A tryptophan on a short helix marks the binding site on this target, a Nudix hydrolase domain-containing protein from Ammoniphilus. The site also takes in neighbouring strands and loops.

Target sequence: MAEKIVQENPDQHIYLTFSPDLFSERPDHVLVIPIYEGKLLFTCHSERGWELPGGKIEPGETASQATIRETWEETGATILAPKQIGEYRVESNEQVGFIKAIYLAKVVSIGPRPKGFETDDAALFGLDINTNQPQFSPYMKDIVFASIQKKLGTEIQLPT

Starting design, an 89-residue helical minibinder: MTRAELEEFLAFGARFEASRARAQRAGSATDAGIDAFRRVVMRLLDEVQARGDLSEAESLALASMTQLLFQLEAERRRRRRRRRRRGRQ

The binder's second and third helices face the target. Every structure and outcome here comes from computation, not laboratory measurement. All mutations are in the binder, and each mutant is compared with its parent, the best design so far.

Problem: How does Met42Ala/Leu62Gly/Ala63Arg compare with the starting design?

Solution: It is predicted to bind far worse, and has no reliable pose. In the parent, Met42 rests on target Gln65, Leu62 on target Leu80, and Ala63 on target Thr78 and Val108. Two mutations strip away nonpolar surface, while the third probably crowds the target's strands with a long, charged side chain.

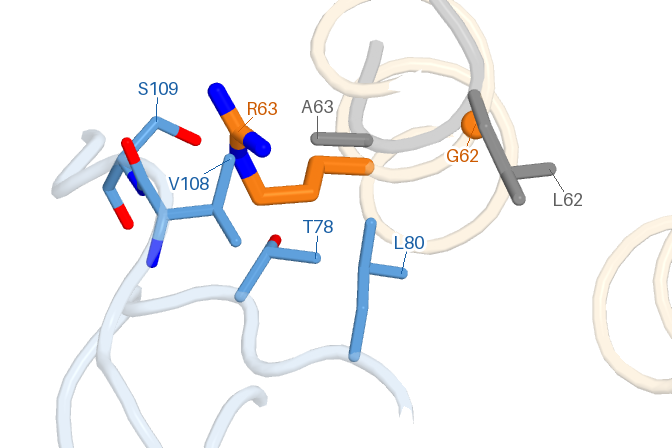
Ala63Arg and Leu62Gly overlaid on the parent's pose near target Thr78, Leu80 and Val108, with old side chains gray, new ones orange and target residues blue. These views use one predicted model apiece and draw its polar contacts as dashes; the description keeps to bonds found in a majority of the models.

Problem: What does Gln49Asn/Phe70Tyr/Ala74Leu do?

Solution: Predicted binding is about unchanged. Tyr70 keeps the phenylalanine's packing against target Ile68, Arg69 and Trp72. Leu74 settles against target Trp72 and Phe117, which alanine only grazed, but the shorter Asn49 loses glutamine's hydrogen bond to the backbone of target Pro82. Gain and loss may cancel.

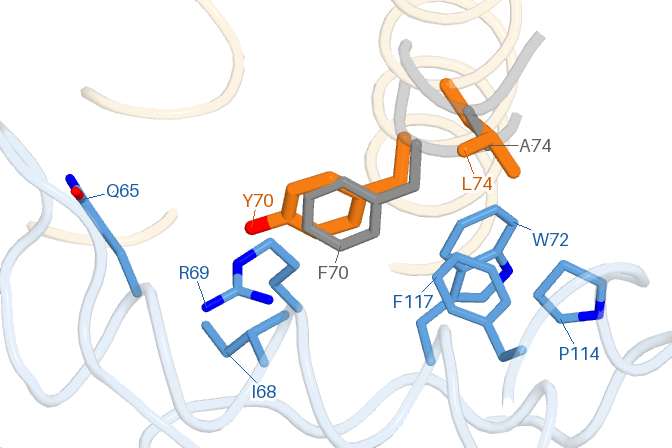
Phe70Tyr and Ala74Leu with target Ile68, Arg69, Trp72 and Phe117.

Problem: How does Gln49Phe/Ser59Ala/Phe70Gln fare?

Solution: This mutant is expected to be a much weaker binder, with no dependable placement. Phenylalanine at 49 cannot hydrogen-bond to target Pro82, and glutamine at 70 offers no ring to target Ile68 and Trp72. These seem likelier causes than trimming Ser59, which hardly reaches the target.

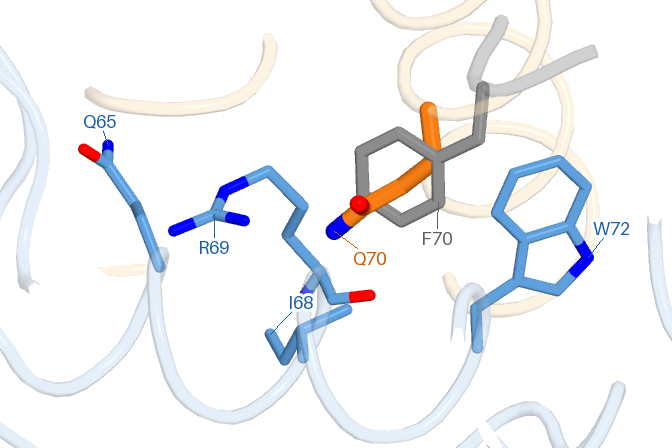
Phe70Gln beside target Ile68, Arg69 and Trp72.

Problem: What follows from Phe9Tyr/Met65Gln/Ala74Val?

Solution: The combination is predicted to improve binding and becomes the parent, with all three mutations carried forward. Val74 packs against target Trp72 and Phe117, nonpolar rings that alanine scarcely reached. Binder positions 9 and 65 make no steady contact before or after. Valine offers the visible explanation, but its effect is not isolated.

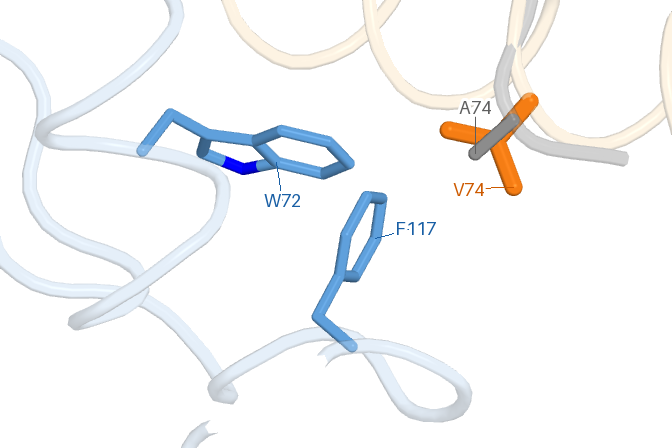
Ala74Val next to target Trp72 and Phe117.

Problem: What is the effect of Asp46Phe/Val48Leu/Ala63Leu?

Solution: It is predicted to impair binding severely, leaving the pose uncertain. In this parent, Asp46 and Val48 only brush target Gln65 and Ala81, respectively. Ala63 sits directly against target Thr78 and Val108, where leucine may be too large despite being nonpolar.

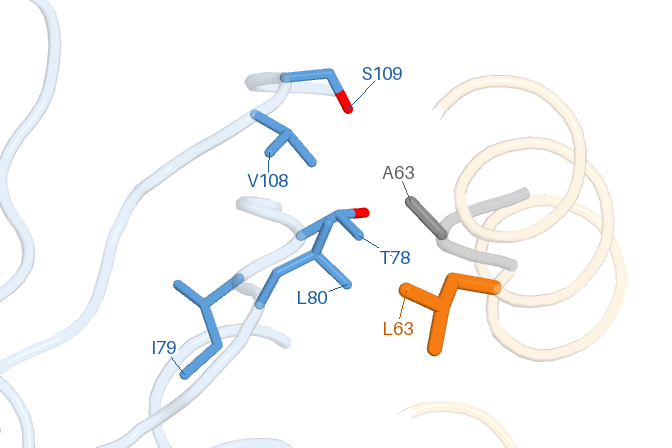
Ala63Leu facing target Thr78, Leu80 and Val108.

Problem: How does Leu45Glu/Leu60Phe/Val74Leu compare with the parent?

Solution: Much weaker binding is expected, and no trustworthy pose emerges. Leu45 had packed on target Ile68, a poor partner for a charged glutamate, and Phe60 adds bulk near target Val108. Leucine at 74 was accommodated earlier, so suspicion falls on the other two mutations.

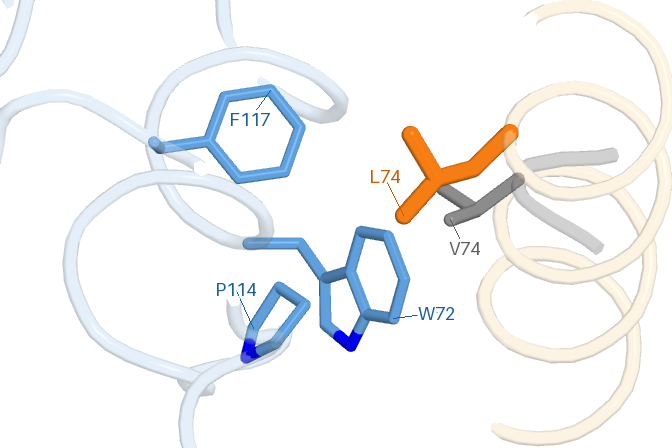
Val74Leu with target Trp72, Pro114 and Phe117.

Problem: What happens with Ser59Pro/Leu62Asn/Ala63Gly?

Solution: The mutant is predicted to bind far worse and cannot be placed with confidence. Asparagine replaces the leucine on target Leu80 with a polar group, and glycine removes the methyl on target Thr78 and Val108. Proline and glycine may also destabilize the binder's third helix.

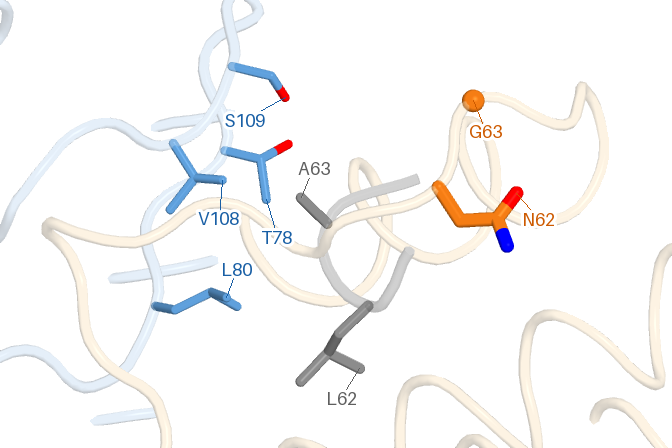
Ala63Gly and Leu62Asn laid onto the parent's pose near target Thr78, Leu80 and Val108.

Problem: Where does Asp46Lys/Gln49Leu/Phe70Trp stand?

Solution: It is expected to be a far weaker binder, without a settled pose. The parent's Gln49 hydrogen-bonds to target Ser64 and the Pro82 backbone, which leucine cannot do. Tryptophan may overfill the space by target Ile68, Arg69 and Trp72, while Lys46 reverses a charge near target Gln65.

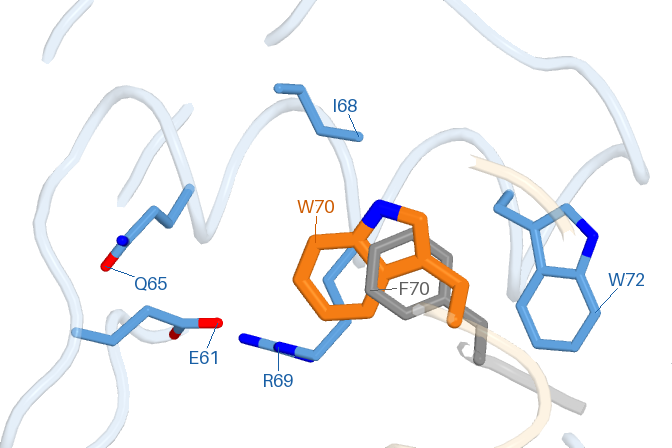
Phe70Trp among target Gln65, Ile68, Arg69 and Trp72.

Problem: What does Leu45Ala/Leu60Ile/Ala63Ile do?

Solution: These mutations are predicted to impair binding greatly, and the pose becomes unreliable. Alanine at 45 probably falls short of target Ile68. Isoleucine at 60 and 63 puts branching close to the backbone beside target Val108, where position 63 previously held only a methyl.

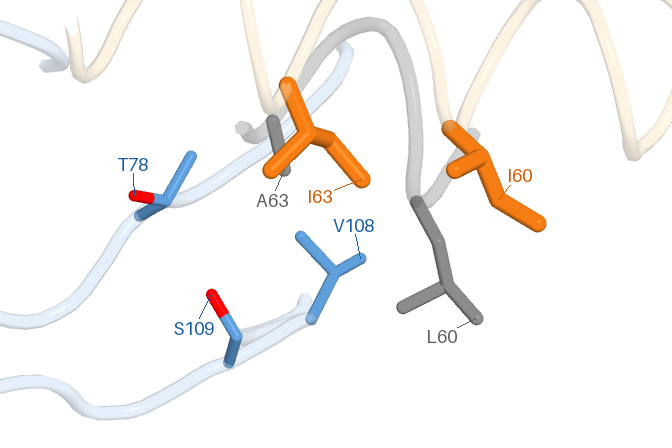
Ala63Ile and Leu60Ile near target Thr78, Val108 and Ser109.

Problem: How does Ala63Arg/Gln67Leu/Phe70Tyr fare?

Solution: It is predicted to bind much worse, with no credible pose. Tyr70 was tolerated before, which points toward the other mutations. Arginine again may not fit against target Thr78 and Val108, and Leu67 removes a polar group that lay loosely near target Thr78 and Ser109.

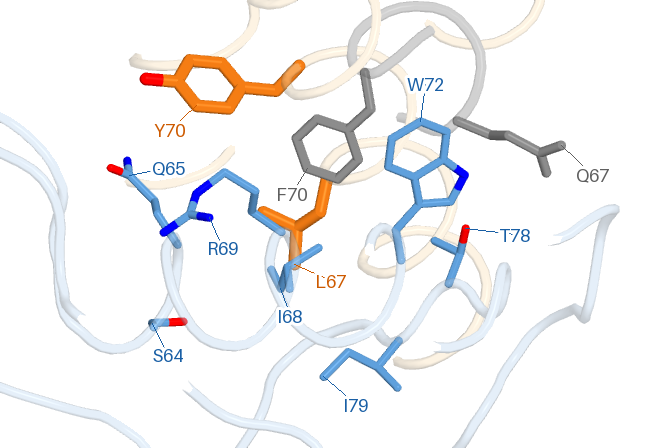
Phe70Tyr and Gln67Leu superimposed on the parent's pose by target Ile68, Trp72 and Thr78.

Problem: What follows from Tyr9Phe/Gln71Glu/Val74Ala?

Solution: The mutant is expected to bind about as well as the parent, which stays. Glu71 packs on target Trp72 as glutamine did, and position 9 makes no steady contact. Ala74 keeps Trp72 but loses target Phe117. That contact therefore looks dispensable, unless another mutation compensates.

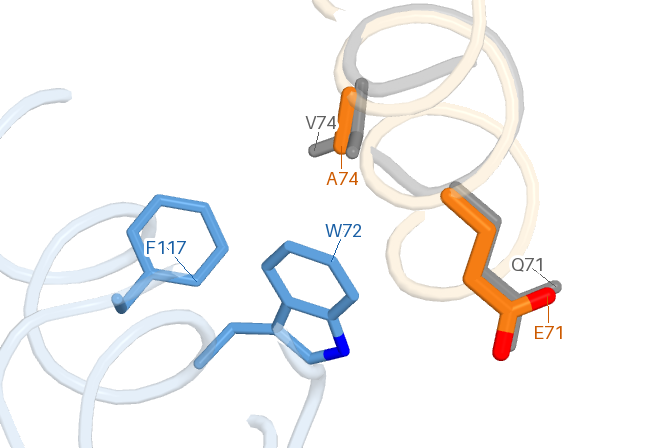
Val74Ala and Gln71Glu with target Trp72 and Phe117.

Problem: What is the effect of Thr66Asn/Phe70Met/Val74Met?

Solution: It is predicted to bind far worse. Asn66 loosens threonine's packing on target Thr78, Met70 keeps target Ile68 and Trp72 but loses Arg69, and Met74 trades target Phe117 for Pro114. The unchanged Leu45 also loses target Ile68, suggesting that the new side chains seat the whole binder less snugly.

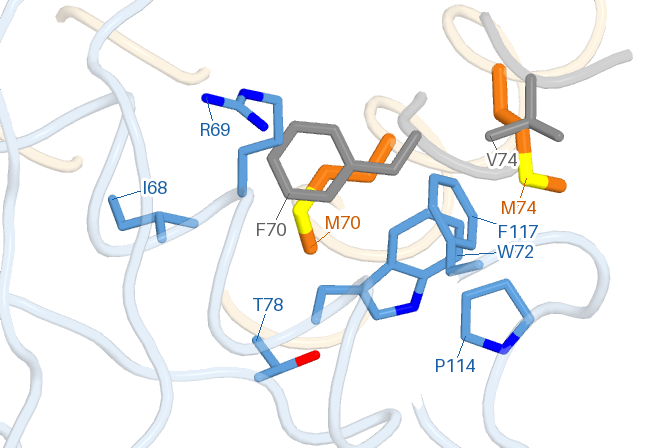
Phe70Met and Val74Met among target Ile68, Arg69, Trp72, Pro114 and Phe117.

Problem: How does Leu60Val/Ala63Val/Phe70Val compare with the parent?

Solution: A much weaker binder is expected, and its placement is uncertain. Valine is probably too short to span target Ile68, Arg69 and Trp72 from position 70, yet too wide against target Thr78 and Val108 at 63. Leu60 had only skimmed Val108.

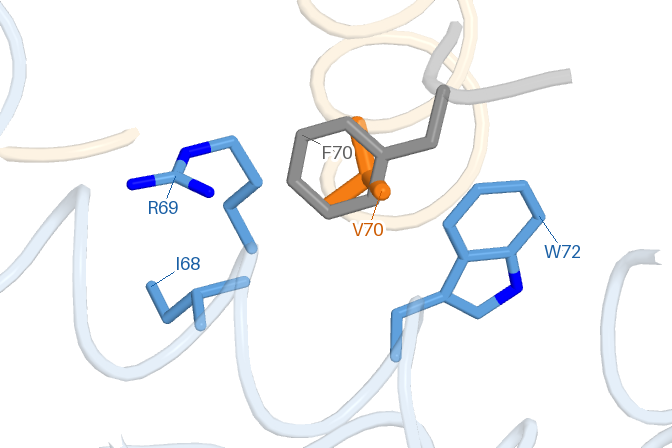
Phe70Val opposite target Ile68, Arg69 and Trp72.

Problem: What happens with Val48Gln/Val74Ile/Arg77Gln?

Solution: The mutant is predicted to bind worse, though the contacts do not explain why. Ile74 retains target Trp72 and Phe117, and position 48 remains marginal near target Ala81. Arg77 formed a salt bridge with target Glu73 in the starting design, but neither it nor glutamine makes steady contact now. Binder Gln67 even gains packing on target Thr78 and a hydrogen bond to Ser109.

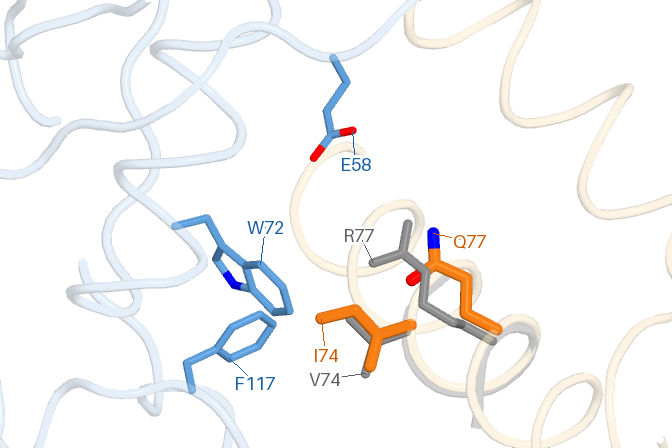
Val74Ile and Arg77Gln with target Glu58, Trp72 and Phe117.

Problem: Where does Gln49Trp/Ser59Val/Ala63Gln stand?

Solution: It is predicted to impair binding sharply, yielding no reliable pose. A bulky tryptophan is unlikely to reproduce glutamine's hydrogen bonds to target Ser64 and Pro82, and Gln63 may crowd target Thr78 and Val108. The replaced Ser59 had little contact to lose.

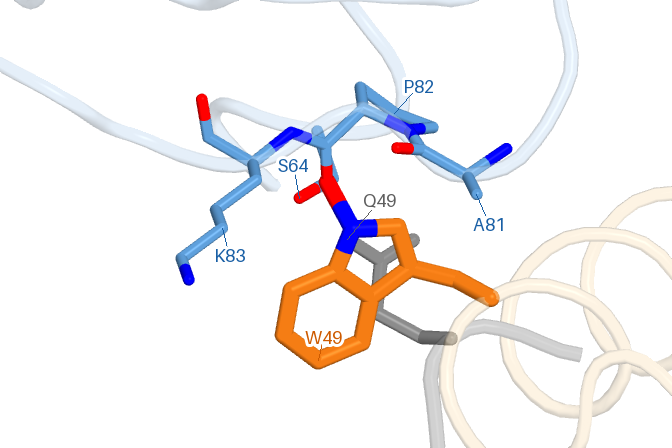
Gln49Trp beside target Ser64, Ala81 and Pro82.

Problem: What does Gln49Ile/Ala63Ser/Phe70Tyr do?

Solution: This mutant is expected to be a far weaker binder, with an undetermined pose. Isoleucine cannot hydrogen-bond to target Ser64 or Pro82, and serine, though small, brings a hydroxyl toward nonpolar target Val108. Either is a likelier cause than the previously tolerated tyrosine.

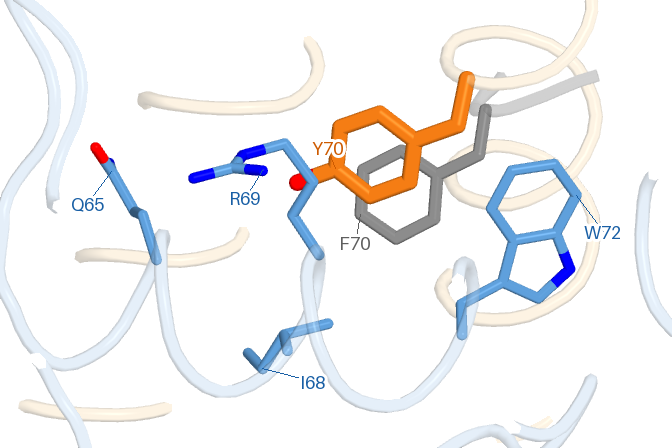
Phe70Tyr near target Ile68, Arg69 and Trp72.

Problem: How does Leu45Ala/Leu62Gly/Phe70Arg fare?

Solution: Far worse binding is predicted, with no convincing pose. The leucines that covered target Ile68 and Leu80 are cut back, and the ring at 70 gives way to a positive charge beside target Arg69. Lost packing and repulsion could both contribute.

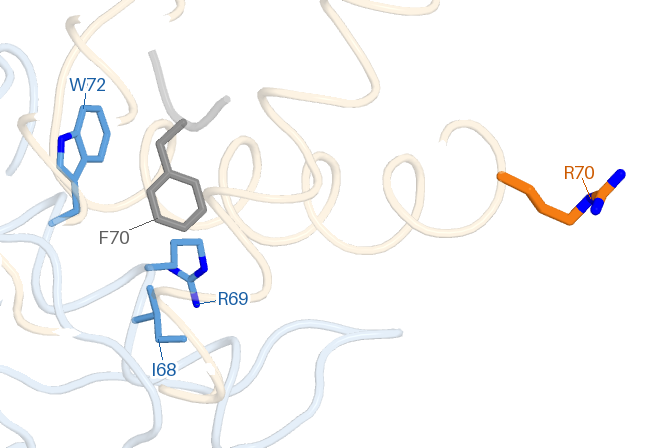
Phe70Arg overlaid on the parent's pose with target Ile68, Arg69 and Trp72.

Problem: What follows from Arg20Met/Ser59Gln/Gln71Glu?

Solution: The mutant is expected to be a stronger binder, and all three mutations are kept. Gln59 packs on target Leu80, which the shorter serine hardly reached. Glu71 preserves the contact with target Trp72, and position 20 has no steady contact either way. Since Glu71 also appeared in a neutral mutant, the longer reach at 59 is a plausible, unproven cause.

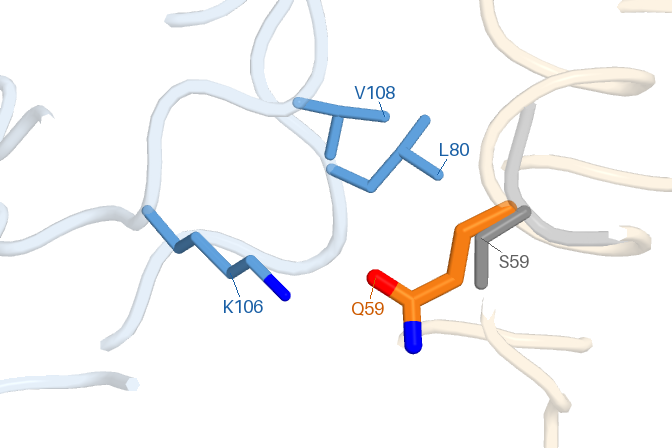
Ser59Gln with target Leu80, Lys106 and Val108.

This mutant is the best design overall, predicted to bind better than the start, with a confidently modelled interface. It carries Phe9Tyr/Arg20Met/Ser59Gln/Met65Gln/Gln71Glu/Ala74Val.

Final sequence: MTRAELEEYLAFGARFEASMARAQRAGSATDAGIDAFRRVVMRLLDEVQARGDLSEAEQLALASQTQLLFELEVERRRRRRRRRRRGRQ

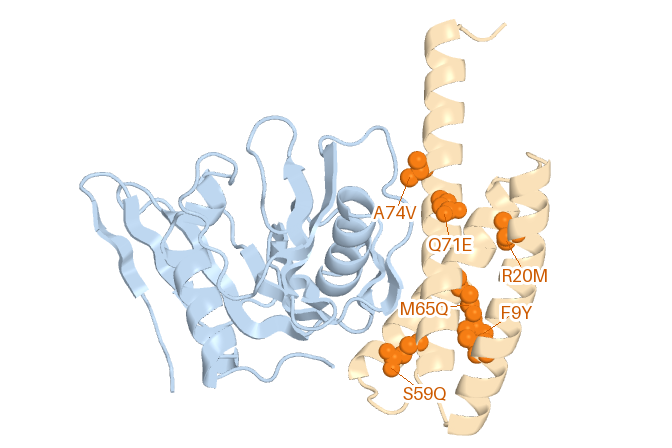
The whole final complex, with the target pale blue, the binder pale orange and side chains that differ from the start as orange spheres.

Because mutations always came in groups, what the predictions favor at each position is an inference. On the binder's third helix, they favor phenylalanine, or possibly tyrosine, at 70 against target Ile68, Arg69 and Trp72. They favor alanine at 63 against target Thr78 and Val108, since every mutant that replaced it is predicted to bind far worse. Leu62 on target Leu80, Leu60 on target Val108 and Thr66 on target Thr78 complete this surface. At its ends, the best design has Gln59 reaching target Leu80, Glu71 on target Trp72, a compact Val74 against target Trp72 and Phe117, and Arg78 hydrogen-bonded to the backbone of target Lys115.

On the second helix, the predictions favor nonpolar Leu45 on target Ile68 and an amide at 49, preferably glutamine, which hydrogen-bonds to target Ser64 and the Pro82 backbone. Met42 packs on target Gln65, and Asp46 hydrogen-bonds to it. The predictions argue against shortened or polar replacements at 45 and 62, nonpolar side chains at 49, any departure from alanine at 63, and either an oversized ring or no ring at 70.